Designing a nanobody against the ribosomal processing protease Prp

This site on Prp, a ribosomal processing cysteine protease from Bacillota, mixes aliphatic side chains with charged residues and accessible backbone along a strand. A binder has to cover the greasy parts without leaving the polar groups stripped of water and unpaired. All structures here are computer models, and every effect on binding is a prediction from scoring them, not a measurement.

Target sequence: MIEVIFKKNNKLIKFSSKGHANFNENGKDLICSAVSSIIIGGLNALQNKDSFVIKIKSGYVDVESLIDASEHDIIVFETIYIQLKTIEENYSKYLKVI

Starting nanobody: QVQLQESGGGLVQAGGSLRLSCAASGRTSGIHRMAWFRQTPGKEREFVAAIPLKDGRPLYADSVKGRLTISRGNAKNTVSLQMNVLKPDDTAVYYCAAFERGGLNQLLYWGQGTQVTVSS

Here is the predicted structure of the unmutated complex.
Amino acid sequence: MIEVIFKKNNKLIKFSSKGHANFNENGKDLICSAVSSIIIGGLNALQNKDSFVIKIKSGYVDVESLIDASEHDIIVFETIYIQLKTIEENYSKYLKVI
Amino acid sequence: QVQLQESGGGLVQAGGSLRLSCAASGRTSGIHRMAWFRQTPGKEREFVAAIPLKDGRPLYADSVKGRLTISRGNAKNTVSLQMNVLKPDDTAVYYCAAFERGGLNQLLYWGQGTQVTVSS
């Protein structure tokens, strides 16, 4: 199961994703592919990447803002969150979004 | 491996100044940005300032703007933190950090820290 945690305190962002969906066999997991595309694509859309500490490795993403995030970058994270909640709606056994 | 060595910590009266320095050694070719964080006992590590090693503007936490200045040092892979108009609330262990490039994946290396104590 993939666990996503998104926290926003005013303009300070904390975001993490851990685990594997295990929906399909290794290398063919549609849930992992969709979640990874949403998260990585979203992080690439950040305008002020140097305002965050970003750590990515297999089955693990961690993002924390160093300073207040811009309005644009807050919307990016909120969009990531909404898309992940949309997947969770039908795949809650494989993805949990908090 | 990247090793970070902080120096310049100590005891200072409120309103005084200190200058911290940090040098990166070892396998430094991938280091593109250095930073200062600070930590008081029982609290999470707090961002202070960061600066790219080649080009670009420094980044500051709002709590330190106008009082603390990060700059590139004279030696390669060296940064300093000029700390002016120090307050007791600035008392902390100050940690140097270095960022290794990896696309979106940022590897952080940490120094051992240097104590700054501001007495009233």

Initially, the nanobody's CDR3 places L104 among target residues L43, N44, K49, I54 and I56, while its F99 and Q106 lie against target V53. R33 in CDR1 pairs with target D50, and binder residues F37, F47 and L59 cover the target loop at L66 and I67. Each variant is built on and compared with the baseline, meaning the best design so far.

The first variant, L59S+F99L+L104H, scores far below the starting design. It alters the binder's contact points for target I67, V53 and the patch around L43 all at once. Lost hydrophobic contact is a plausible cause, but the complex cannot be modelled reliably, and no single edit can be blamed.

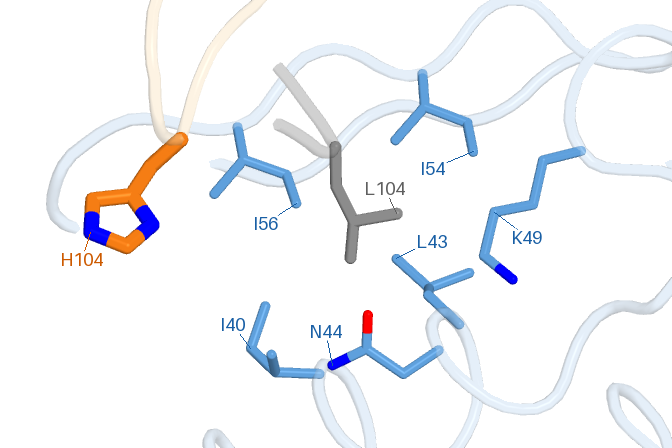
L104H overlaid on the earlier design's pose, with the old side chain gray, the new one orange, and target residues including L43, I54 and I56 blue. These views use one predicted model apiece and draw its polar contacts as dashes; the discussion ignores those that don't recur across predictions.

With N105S, the modelled interaction gets stronger. The CDR3 asparagine only grazes target I56, whereas serine rests against it and hydrogen bonds to its backbone. The shorter side chain probably puts its polar group at a better distance from the strand. Although binder Q106 loses a hydrogen bond to the backbone of target I54, this becomes the baseline.

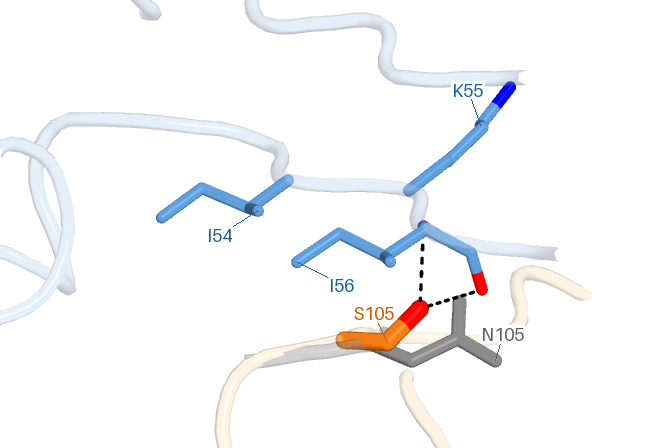
N105S beside target I54, K55 and I56.

L104V is expected to be a much weaker binder. In the baseline, leucine reaches target L43, K49, I54 and I56, but valine keeps only L43 and I54. Being hydrophobic is apparently not enough, since a side chain one carbon shorter no longer spans the patch.

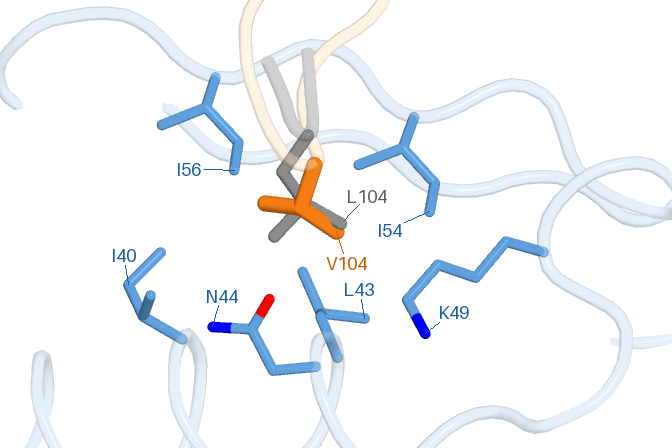
L104V with target L43, K49, I54 and I56.

S105V scores far below the baseline. Valine still lies against target I56, but it has no hydroxyl to bond with that residue's backbone. This suggests that serine's value lies largely in the hydrogen bond.

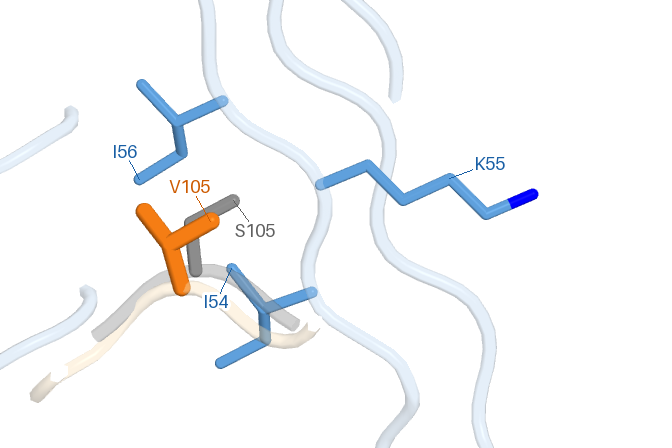
S105V next to target I54, K55 and I56.

L104T makes the modelled interaction much weaker. Threonine touches target L43 and I56 and adds a hydrogen bond to N44, but gives up K49 and I54, while binder L108 comes away from target V53. The new polar bond seems a poor trade for leucine's broad coverage.

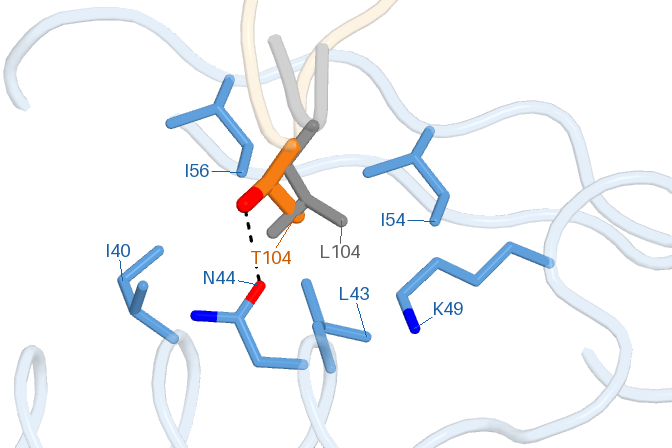
L104T among target L43, N44, I54 and I56.

P58T, in CDR2, scores above the baseline and is carried forward alongside N105S. Neither proline nor threonine makes lasting contact with the target. However, the neighbouring binder residue R57 gains a salt bridge to target D50 and a hydrogen bond to S51. Removing proline's backbone constraint may let the arginine swing into reach.

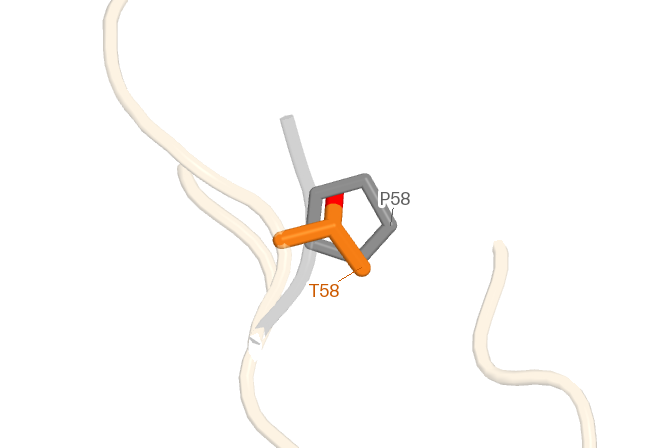
P58T, with no target residue near enough to be drawn.

With R33H, the nanobody is expected to bind much more weakly. Arginine lies along target D50 and hydrogen bonds to its backbone, while histidine hardly reaches it, presumably because it is too short. New contacts from binder F99 to target L66 and from binder Q106 to the target I54 backbone do not make up the difference.

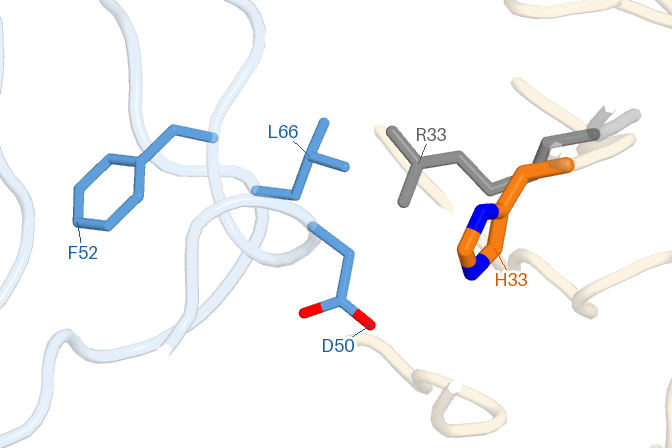
R33H with target D50, F52 and L66.

L104M scores about level with the baseline, so leucine stays. Methionine keeps the contacts with target L43, K49, I54 and I56 and also touches N44. Set beside valine and threonine, it suggests that this position needs a nonpolar side chain with enough reach, though not necessarily leucine's exact shape.

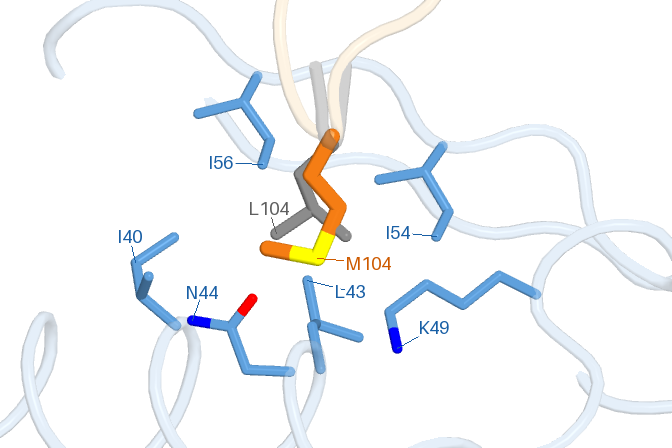
L104M amid target L43, N44, K49, I54 and I56.

The modelled interaction gets much weaker with L59W. In the baseline, this CDR2 leucine only brushes target D50, S51, L66 and I67. Tryptophan makes fuller contact with D50, S51 and I67, but binder R57 loses its salt bridge to D50 and its hydrogen bond to S51. The bulky ring appears to displace polar interactions worth more than the surface it covers.

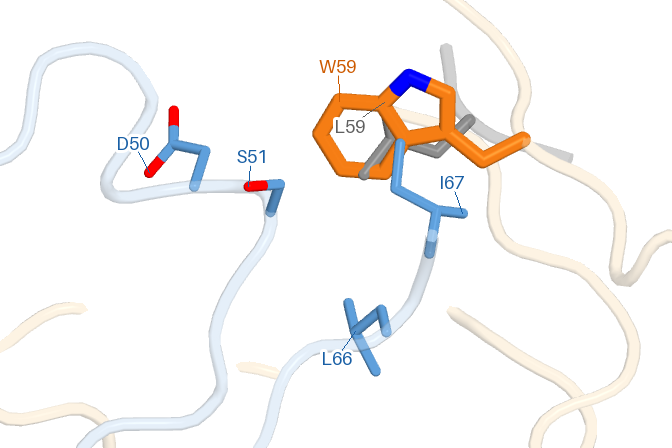
L59W with target D50, S51, L66 and I67.

R57I+G102T+Q106D leaves predicted binding essentially unchanged and is not kept. Isoleucine drops the arginine's bonds to target D50 and S51, and binder position 102 has no steady contact either way. D106 retains the main-chain pairing with target I54 and trades glutamine's hydrogen bond to the F52 backbone for one to the I54 backbone. Elsewhere, binder R101 gains a salt bridge to target D50 and binder R33 bonds to the target F52 backbone, while binder L104 shifts from target I54 to N44 and binder E44 leaves target K14 and E64. Gains and losses may simply cancel.

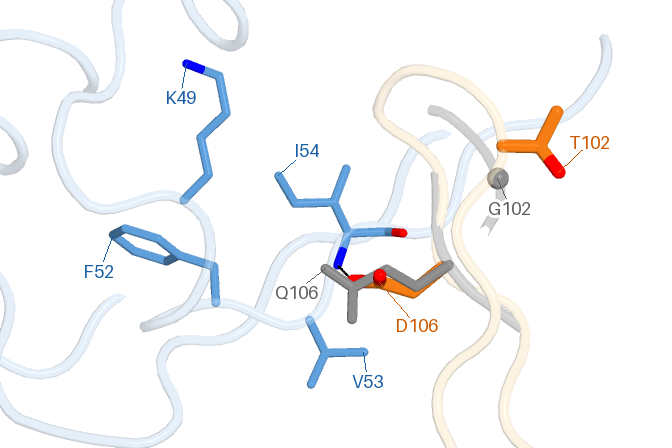
Q106D and G102T with target K49, F52, V53 and I54.

R57L on its own scores below the baseline. Leucine only skims target D50 and can form neither the salt bridge nor the hydrogen bond to S51. This supports the idea that the arginine's polar contacts help in this baseline, and that the accompanying edits offset their loss in the previous variant.

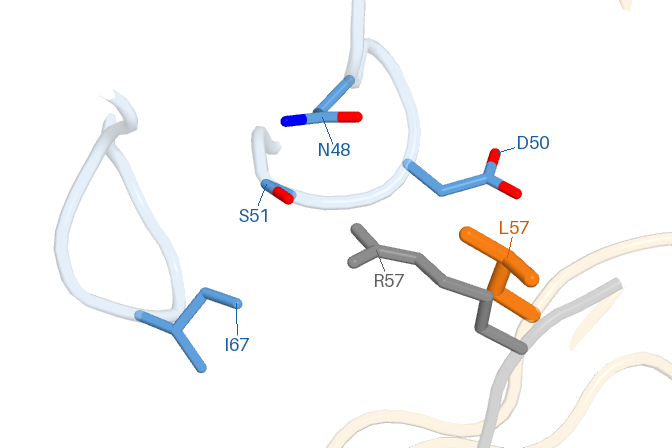
R57L near target N48, D50, S51 and I67.

Q106Y is expected to be a weaker binder. Tyrosine preserves the main-chain bond with target I54 and leans on V53 and I54, but glutamine's hydrogen bond to the F52 backbone is gone. Binder L104 also loses target I54, and binder L108 loses target V53, so the ring may be taking over surface its neighbours already covered.

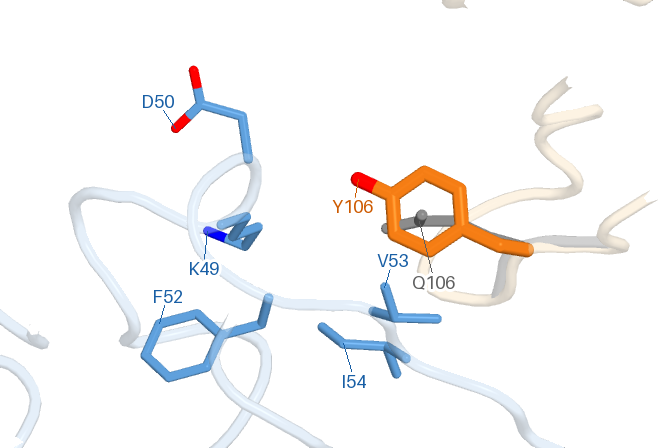
Q106Y alongside target F52, V53 and I54.

L59I+L104F+S105P falls far below the baseline in the scoring. No trustworthy arrangement of the complex emerges, so the new contacts are unknown. Proline removes the hydroxyl suited to the target I56 backbone, and phenylalanine might crowd the patch around target L43, but the edits cannot be separated.

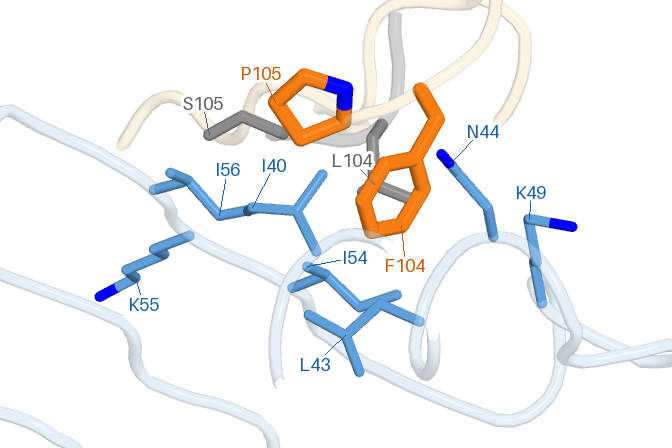
L104F and S105P with target L43, I54, K55 and I56.

For R33T+R57K+L104S, predicted binding is far weaker. Again the model does not settle on a dependable pose. The variant replaces both arginines that engage target D50 and puts a small polar residue in place of the CDR3 leucine, any of which could contribute.

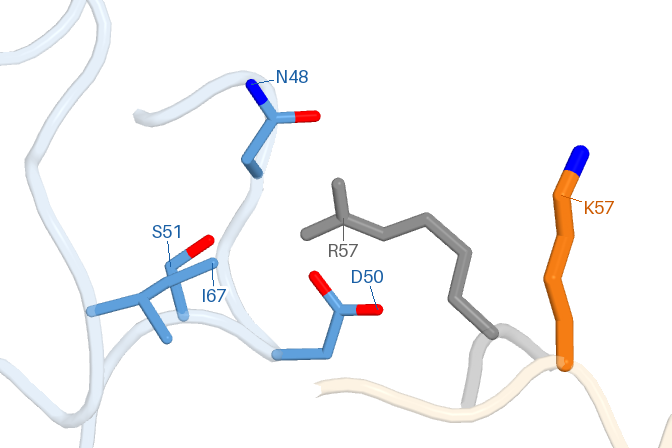
R57K overlaid on the earlier design's pose, with target N48, D50, S51 and I67.

F99D+L104E+L108I greatly weakens the modelled interaction. Binder I108 still covers target V53, but D99 scarcely meets it, and E104 retains only a glancing contact with target I56. Binder S105 also loses its bond to the I56 backbone, though binder R33 gains one to the backbone of target F52. Carboxylates are costly to pull out of water, which probably makes them poor partners for these largely nonpolar surfaces, although neither is tested alone.

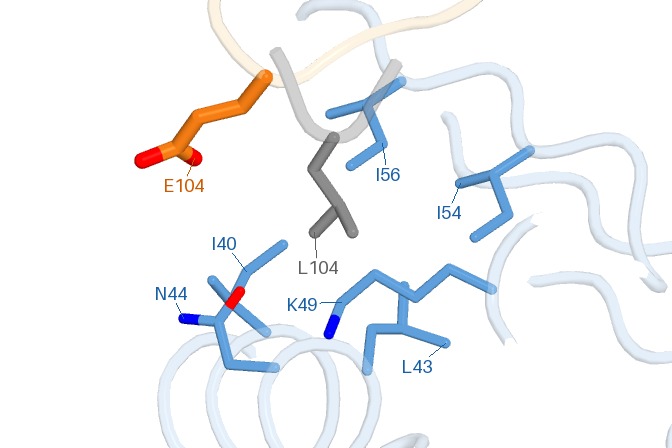
L104E with target L43, K49, I54 and I56.

H32N+D55T+Q106D is expected to be a stronger binder and becomes the baseline. In CDR1, N32 makes faint contact with target D50 where histidine had nothing steady, and CDR2 position 55 stays off the target. D106 keeps the main-chain pairing with target I54, exchanges the F52 backbone bond for another to I54, and sits against V53 and I54. Around target D50, binder R33 gains a salt bridge plus a bond to the target F52 backbone, binder P52 moves into contact, and binder R57 loses its salt bridge. Binder E44 loses both its attraction to target K14 and its unfavorable closeness to target E64. Some of these shifts also appear in the earlier variant containing Q106D, but that edit is never isolated, so the credit belongs to the combination.

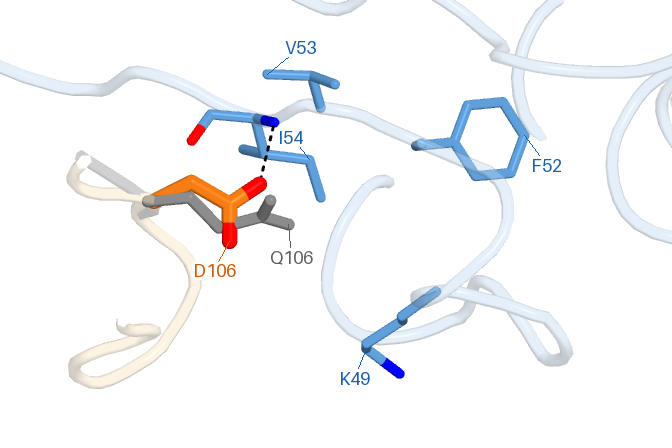
Q106D beside target K49, F52, V53 and I54.

R33M scores below this new baseline. Methionine still lies against target D50, but forms neither the salt bridge nor the hydrogen bonds to the D50 and F52 backbone. Length apparently preserves the packing, while the rest depends on arginine's charged, hydrogen-donating tip.

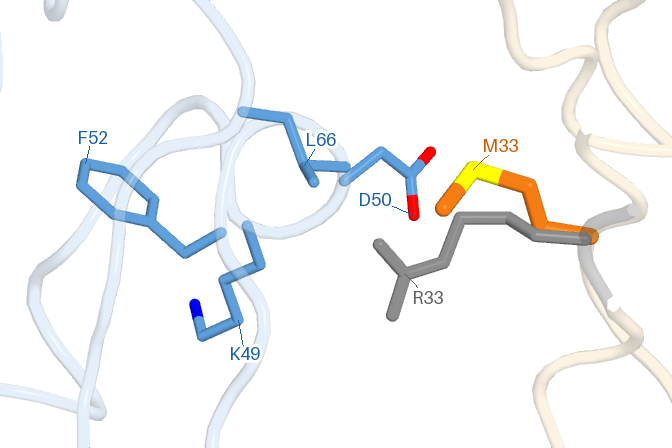
R33M with target K49, D50, F52 and L66.

The best design overall carries H32N+D55T+P58T+N105S+Q106D and is predicted to bind far more strongly than the starting nanobody.

Final sequence: QVQLQESGGGLVQAGGSLRLSCAASGRTSGINRMAWFRQTPGKEREFVAAIPLKTGRTLYADSVKGRLTISRGNAKNTVSLQMNVLKPDDTAVYYCAAFERGGLSDLLYWGQGTQVTVSS

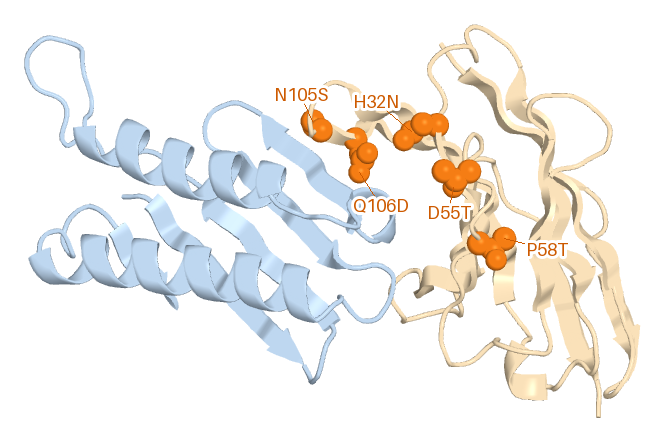
The whole final complex, with the target pale blue, the binder pale orange, and side chains that differ from the start as orange spheres.

For this target, the predictions favor a CDR3 that combines nonpolar coverage with backbone hydrogen bonds. Binder position 104 does best with leucine or methionine reaching across target L43, K49 and I56, and position 105 with serine bonding to the I56 backbone. At binder position 106, glutamine or aspartate suits the strand at target I54. In the best model, binder F99 and L108 cover target V53, while binder F37, F47 and L59 cover target L66 and I67.

Around target D50, the predictions favor arginine, most clearly at binder position 33. Binder R57 helps once threonine replaces the adjacent proline, though in the final model the salt bridges come from binder R33 and R101. The things to avoid in the binder are short or polar side chains at 104, loss of the hydroxyl at 105, loss of arginine at 33, and large aromatics at 59 or 106, which add contacts of their own while their neighbours lose theirs.